Mutating a minibinder against a Peptidase S24/S26A/S26B/S26C domain-containing protein

The target is a Peptidase S24/S26A/S26B/S26C domain-containing protein from Alphaproteobacteria.

Target sequence: MNMTIINLGQITAGFPSPAADHEHNRLDLLQKLVKKPASTFVFEVQGVSMIQAGIMPGAWLVVDRSITPRNGHTVVAVVNSEFTVKRFGYQDGHPALFSANKKYAPILFKEFDELEIWGVATYCINPLV

Starting binder: MIKKIISSLEILMEEAYELYLEYIEDKKKRNFYMILFADLYESYYKLGEKYGIKLKQEEAFDMIFYVD

Predicted complex (target, then binder):
Amino acid sequence: MNMTIINLGQITAGFPSPAADHEHNRLDLLQKLVKKPASTFVFEVQGVSMIQAGIMPGAWLVVDRSITPRNGHTVVAVVNSEFTVKRFGYQDGHPALFSANKKYAPILFKEFDELEIWGVATYCINPLV
Amino acid sequence: MIKKIISSLEILMEEAYELYLEYIEDKKKRNFYMILFADLYESYYKLGEKYGIKLKQEEAFDMIFYVD
Repeated sequence: MNMTIINLGQITAGFPSPAADHEHNRLDLLQKLVKKPASTFVFEVQGVSMIQAGIMPGAWLVVDRSITPRNGHTVVAVVNSEFTVKRFGYQDGHPALFSANKKYAPILFKEFDELEIWGVATYCINPLV
Repeated sequence: MIKKIISSLEILMEEAYELYLEYIEDKKKRNFYMILFADLYESYYKLGEKYGIKLKQEEAFDMIFYVD
């Protein structure tokens, strides 16, 4: 589990790690990106609702379920049994989910019975090729 | 003992992910298996930490999930 395991597809790194947890001189992208492995998951973005925030289709989101959502956080939420990426915030003092796409209206928590914040996105890795 | 439980969790996690992929076009079913995988993974990781056992599946990001 080192830099060579940056998964850009079918490559899986559930194999031996060639390095100890710490070397004073090396950059470990996994250690940088994943603070709490037990609560961290990776999603590939398929939608466009956050495109004006720079989250493109095909991007990977590093999502940590142990982080309490706060105003301005990008979150993965479950809305009507579908996982979607939104920005958590407030509208008129009420919690709401916002898209970064002008064609999408905010989602108010009181308007949906099946609305849950699943985790907070900590990194977005956009593909450039 | 506890290593057997950890090994069983690994098998269940792999099965849950295989079912997630099998139902990839059925968003409701695939999301159920995604949630099942995450719950199993949390238990798996906690047991590994509690008993000092090196886990075969150390990071959840080895499994890719999808979001709209």

All structures and binding changes here come from a computational model, and none is measured.

What happens when the binder changes I to V at position 64 and F to R at position 65?

Prediction: The variant scores below the starting design, which remains the incumbent, or best design so far. Originally, binder I64 rests on target V42 and W60, while F65 pairs its strand backbone with target V42 and E44 and covers F43. The variant cannot be placed reliably, perhaps because charged arginine suits that aromatic surface poorly.

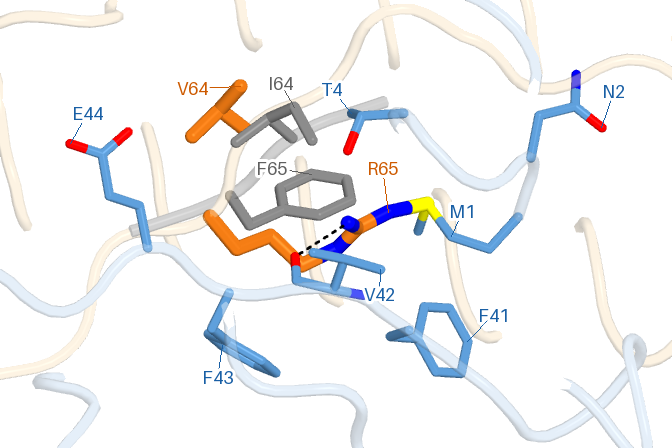
F to R at position 65 and I to V at position 64 near target V42, F43 and E44, with old side chains gray, new ones orange and target residues blue. Only one of the repeated predictions is pictured each time, with dashes for its possible hydrogen bonds; the discussion ignores those that don't recur across predictions.

What about K to V at position 27, N to V at position 31 and F to Y at position 61?

Prediction: The result is about level, and the incumbent stays. Binder V27 still meets target E82. V31 gives up a hydrogen bond to target S81 but lies against E82 and F83. In the binder's loop, Y61 keeps target V34 while leaving L30 and V42, suggesting that those two contacts are dispensable.

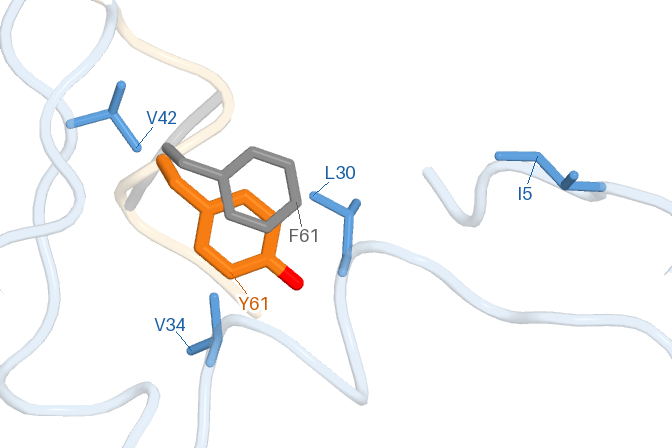
F to Y at position 61, with target L30, V34 and V42.

How does the binder fare with E to K at position 42 and F to A at position 61?

Prediction: It scores above the incumbent, and both mutations carry forward. Binder position 42 goes from grazing target A38 to having no stable partner. A61 retains only target V34 from phenylalanine's contacts, while binder R30 gains a hydrogen bond to target Q46. A smaller loop residue may let the binder settle better, though the charge reversal could also contribute.

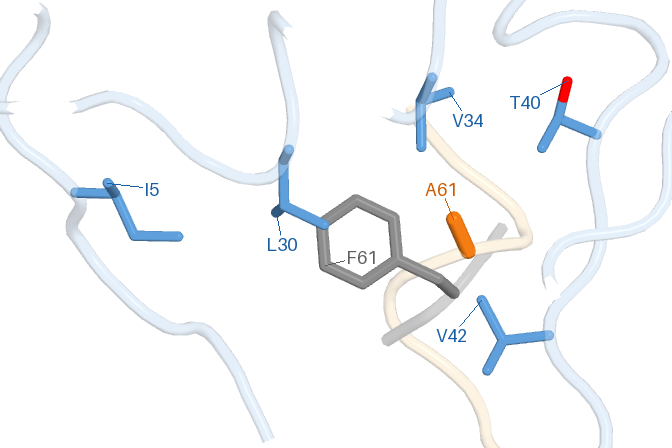
F to A at position 61, with target L30, V34, T40 and V42.

What follows from I to M at position 35, E to S at position 59 and D to E at position 62?

Prediction: Little changes, so none is kept. On the binder's second helix, M35 reaches target V78 as well as F83. Binder positions 59 and 62 keep their respective target neighbors, P37 and L30. A hydrogen bond to target P37 is gained by binder A60 and lost by Y41, possibly an even trade.

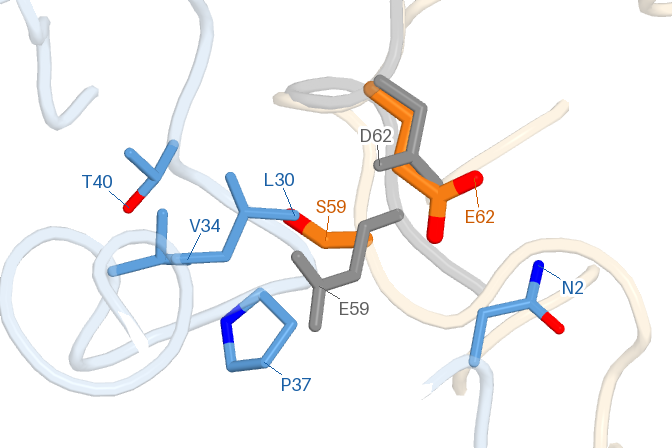
E to S at position 59 and D to E at position 62, with target L30, V34 and P37.

What is the effect of E to Q at position 59 with F to I at position 65?

Prediction: A large predicted loss. In the incumbent, binder E59 touches target P37, and F65 lies against target F41 and F43. No dependable bound arrangement emerges for the variant. Isoleucine is hydrophobic and suits strands, but it may be unable to replace a flat ring among aromatic neighbors.

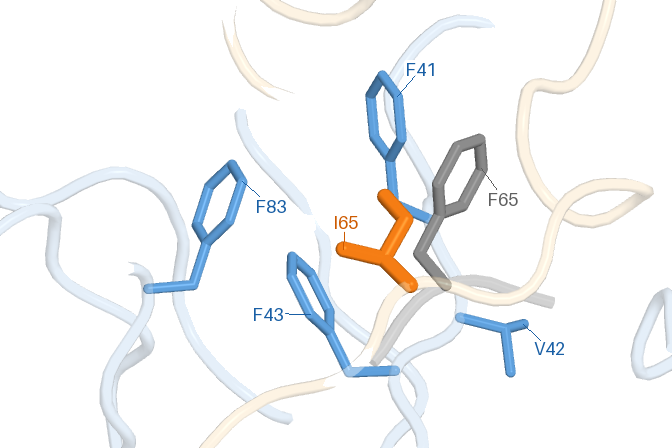
F to I at position 65, with target F41, F43 and F83.

How do R to E at position 30, N to D at position 31 and M to I at position 63 perform?

Prediction: They score far below the incumbent. Binder position 30 swaps its hydrogen bond to target Q46 for a backbone bond to S81, and position 31 loses its own bond to S81. Binder position 63 still only brushes target V42. Two new acids near target E82 may be repelled, and aspartate is a poor match for nonpolar target V78 and F83.

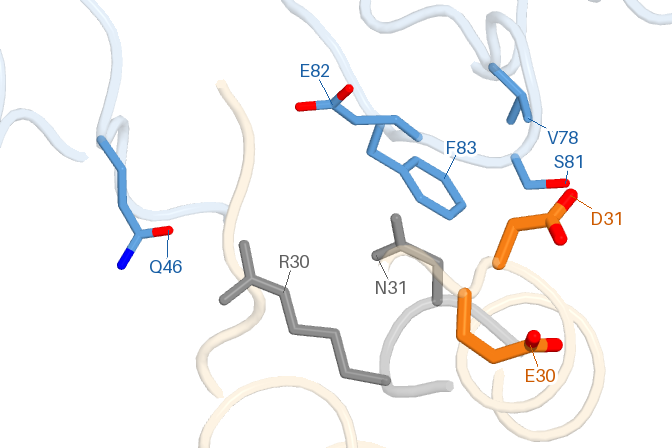
N to D at position 31 and R to E at position 30, with target Q46, S81, E82 and F83.

What if R to L at position 30 accompanies F to I at position 65?

Prediction: The predicted loss is large. Leucine cannot make binder R30's side-chain hydrogen bond to target Q46, and isoleucine removes the ring that meets target F41 and F43. The variant's placement is uncertain. Both variants with binder I65 behave this way, which casts suspicion on it without isolating it.

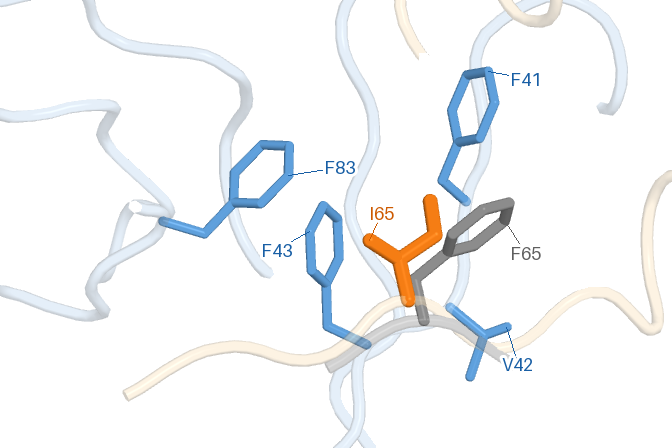
F to I at position 65, with target F41, V42 and F43.

Where do N to A at position 31, I to M at position 35 and E to S at position 59 lead?

Prediction: To a predicted gain, and all three join the incumbent. Binder A31 drops the hydrogen bond to target S81 but, like M35, stays on F83. Binder S59 only skims target V34 and P37, while A61 gains a backbone bond to target T40. The mutations at 35 and 59 also appear in an earlier level variant, hinting that alanine matters here, although that variant changes position 62 too.

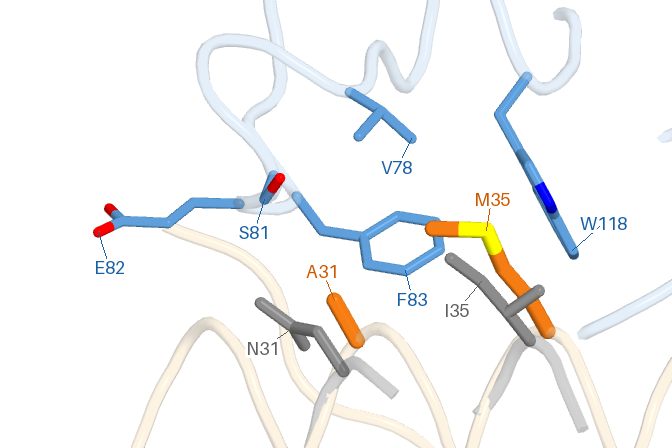
N to A at position 31 and I to M at position 35, with target V78, S81 and F83.

What comes of Y to F at position 45, F to P at position 65 and D to N at position 68?

Prediction: This variant scores below the incumbent. Binder F45 adds contact with target P37, and N68 makes backbone bonds to target F83, T84 and V85. However, binder P65 loses target F41 and the backbone bond to V42. Proline has no amide hydrogen to donate, so disrupted strand pairing may outweigh the additions.

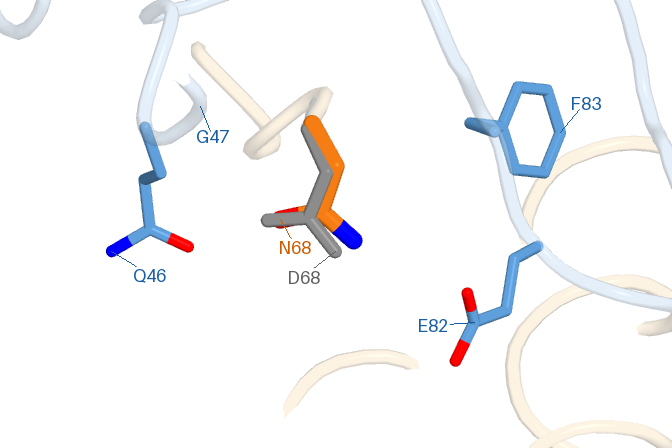
D to N at position 68, with target Q46, G47, E82 and F83.

How does K to H at position 28 combine with I to F at position 64?

Prediction: The pair brings a predicted loss. Binder H28 keeps target S81, adds E82 and bonds to the backbone of N80. Binder F64 holds target V42 and W60 but loses isoleucine's contact with E44. These contacts do not clearly explain the result.

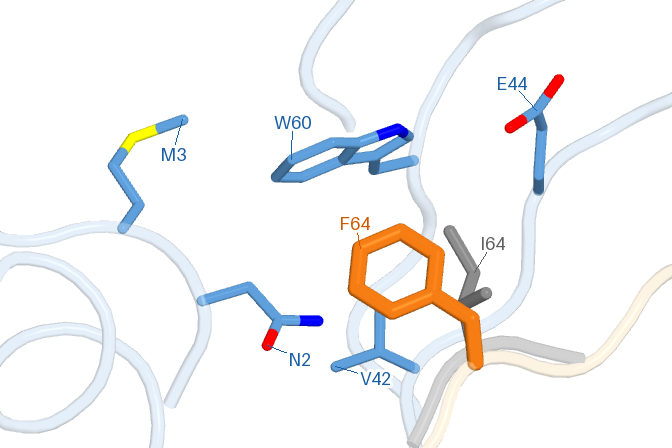
I to F at position 64, with target V42, E44 and W60.

What about R to D at position 30 together with A to S at position 60?

Prediction: The variant scores far below the incumbent. Binder S60 stays on target F41 and adds hydrogen bonds to P37 and T40. Yet D30 loses the bond to target Q46, and binder K27, K28 and M35 leave their former partners. As with glutamate, an acid at position 30 may unsettle this helix near target E82.

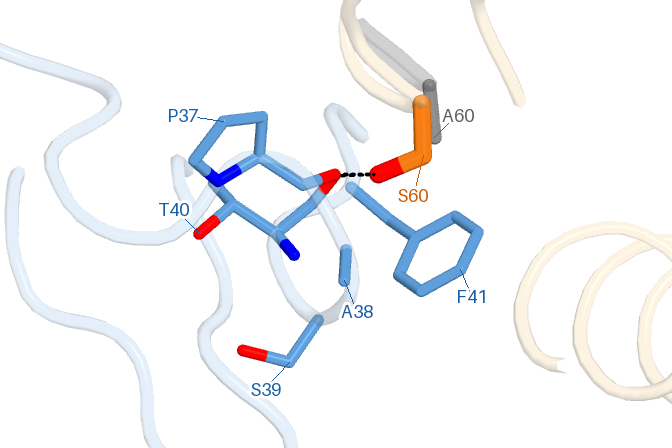
A to S at position 60, with target P37, T40 and F41.

How does the loop respond to S to D at position 59, A to S at position 60 and A to G at position 61?

Prediction: With a predicted loss. None of the three keeps a lasting hold on the target, so binder position 60 gives up target F41, and position 61 gives up V34 and the backbone bond to T40. A more polar, flexible loop may settle less readily on this surface.

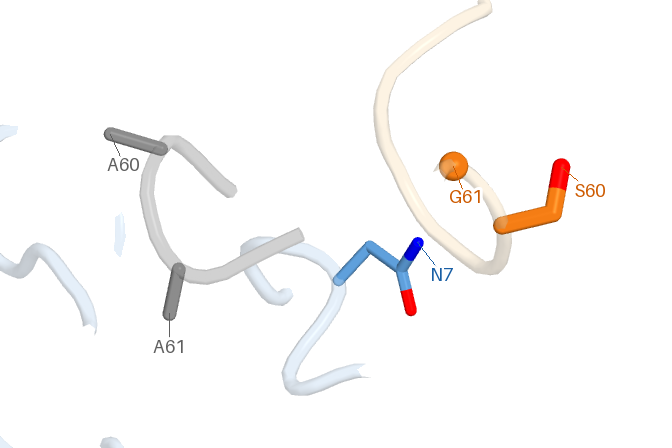
A to G at position 61 and A to S at position 60, with target N7 and the old binder overlaid on the new pose.

What do M to F at position 35 and V to Y at position 67 do?

Prediction: They produce a large predicted loss. Binder F35 extends beyond target F83 to V78, E116 and W118. Binder Y67 keeps its strand pairing but leaves target V45 and F83 and reaches M50. The bond from binder R30 to target Q46 also disappears. The rings may be too bulky to fit without shifting their neighbors.

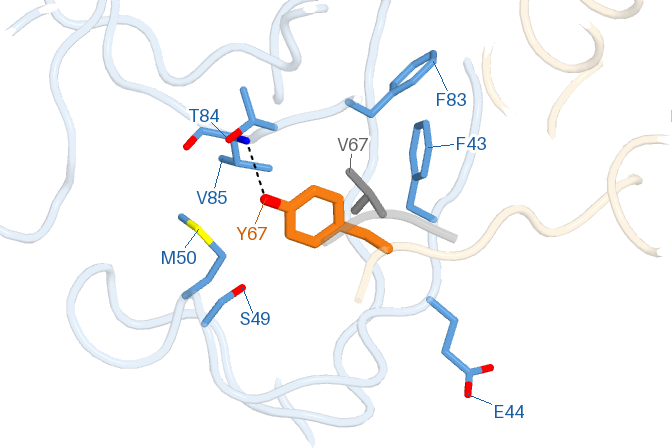
V to Y at position 67, with target F43, M50, T84 and V85.

What happens with A to F at position 38, A to V at position 60 and A to M at position 61?

Prediction: The design scores far below the incumbent. Binder F38 meets the same target residues as alanine, F41 and W118, and V60 stays on F41. Binder M61 reaches target L30 and V42 but loses the T40 backbone bond. Binder M34 and F37 both leave target F41, suggesting that added bulk props the helix away.

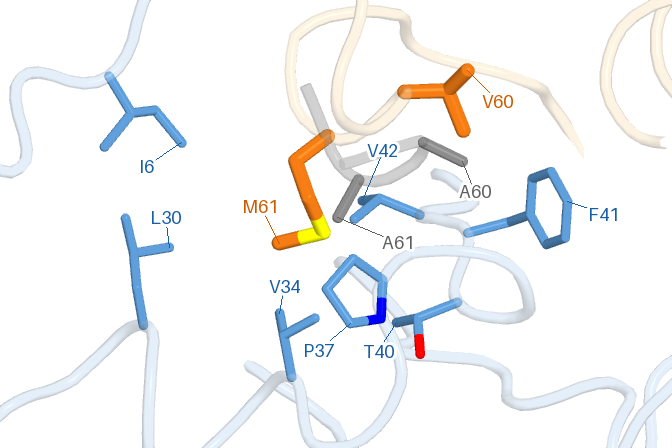
A to M at position 61 and A to V at position 60, with target L30, V34, T40 and F41.

How do K to N at position 28, A to L at position 61 and V to I at position 67 compare with the incumbent?

Prediction: They score below it. Binder N28 adds hydrogen bonds to target N80 and S81, and I67 adds target V76. Like methionine, binder L61 trades the target T40 bond for L30 and V42, and binder R30 releases target Q46. The lost bonds may matter more than the new contacts.

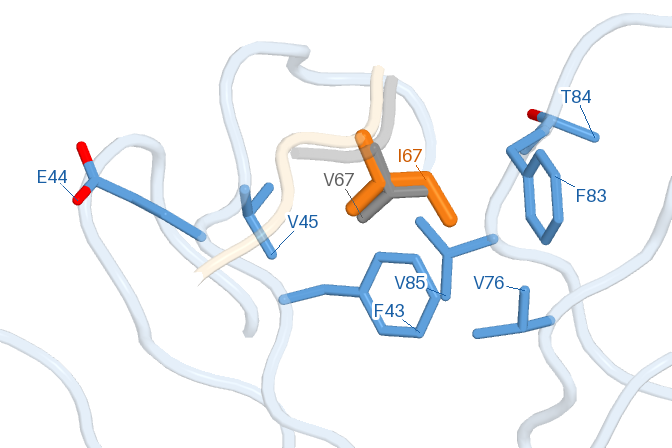
V to I at position 67, with target F43, V45, V76 and F83.

What results from A to S at position 31 and M to S at position 35?

Prediction: A predicted loss. Binder S31 gains a hydrogen bond to target S81, but S35 hardly reaches target F83, and binder A38 loses target W118. Small polar side chains probably cover this aromatic patch less well than alanine and methionine do.

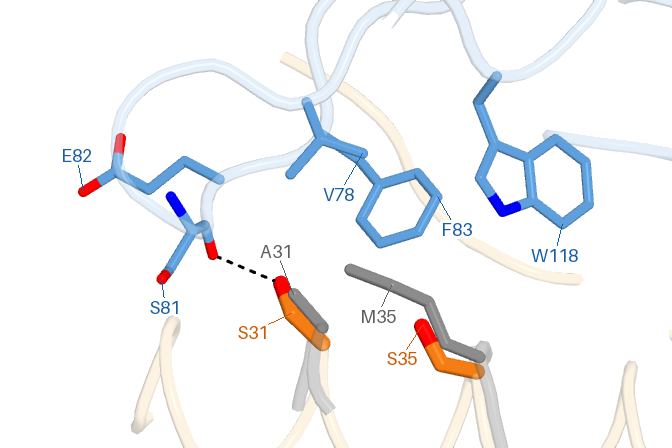
A to S at position 31 and M to S at position 35, with target S81, F83 and W118.

What if the binder takes A to L at position 31, F to V at position 65 and V to E at position 67?

Prediction: A large predicted loss follows. In the incumbent, binder A31 touches target F83, F65 covers target F41 and F43, and V67 nestles among target F43, V45, F83 and V85. The variant yields no trustworthy complex. Burying a charge at position 67 and removing the ring at 65 are both plausible causes.

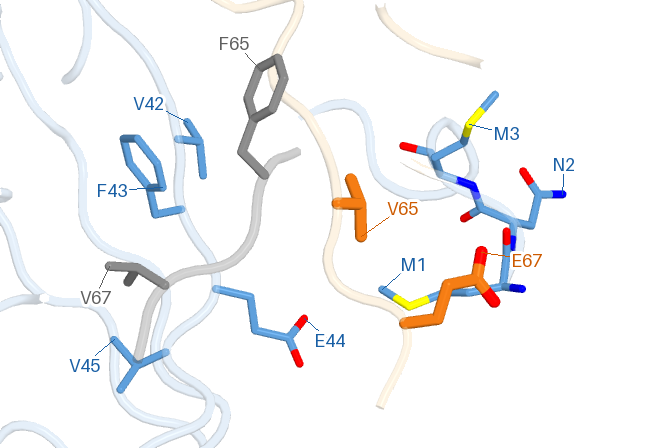
V to E at position 67 and F to V at position 65, overlaid on the earlier design's pose, with target F43, E44 and V45.

How does the binder fare with E to K at position 15 and D to E at position 62?

Prediction: It scores above the incumbent, and both mutations are kept. Binder position 15, on the first helix, has no stable target contact before or after, and the longer E62 just grazes target L30. Nearby, binder A60 gains a backbone bond to target P37, and A61 settles against target T40. The loop may sit better, but the mutated residues' own contacts leave the gain unexplained.

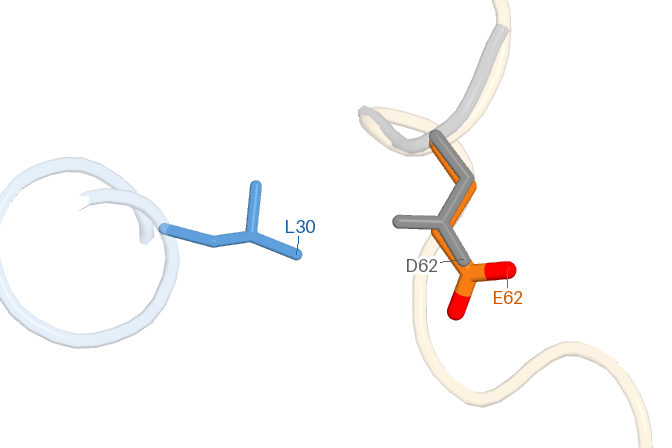
D to E at position 62, with target L30.

This variant is the best overall, with a large predicted gain over the start and a confidently modelled interface. It carries the new binder residues K15, A31, M35, K42, S59, A61 and E62.

Final binder: MIKKIISSLEILMEKAYELYLEYIEDKKKRAFYMMLFADLYKSYYKLGEKYGIKLKQESAAEMIFYVD

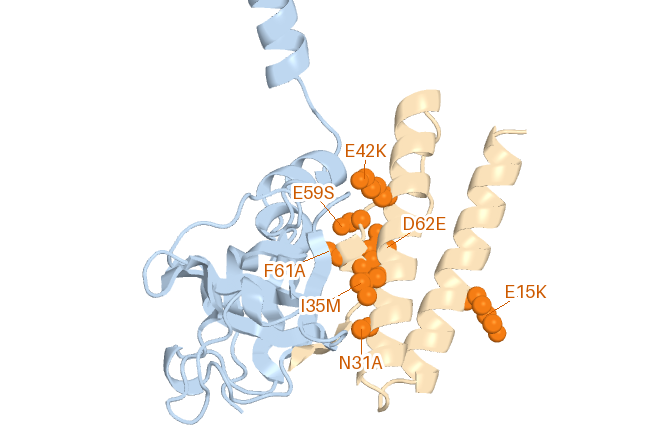
The whole final complex, with the target pale blue, the binder pale orange and side chains that differ from the start as orange spheres.

What does this target want from a binder?

The predictions favor a strand that pairs with the target's backbone at V42, E44 and Q46, beside a helix covering target F41, F83 and W118. Every variant combines mutations, so preferences at single positions are inferences. On the binder's strand, they point to phenylalanine at 65 and compact, nonpolar valine at 67, with isoleucine just ahead at 64. On its helix, M34, M35 and F37 supply hydrophobic cover, alanines at 31 and 38 allow a close approach, and R30 reaches target Q46. In its loop, alanines at 60 and 61 go with backbone bonds to target P37 and T40.

The predictions disfavor variants that put an acid at binder position 30, replace F65, or place a charge or large ring at 67. They also disfavor those with serine or phenylalanine at 35, or with extra bulk at 38, 60 and 61. Overall, they favor a close fit that preserves backbone pairing over larger side chains that simply touch more of the target.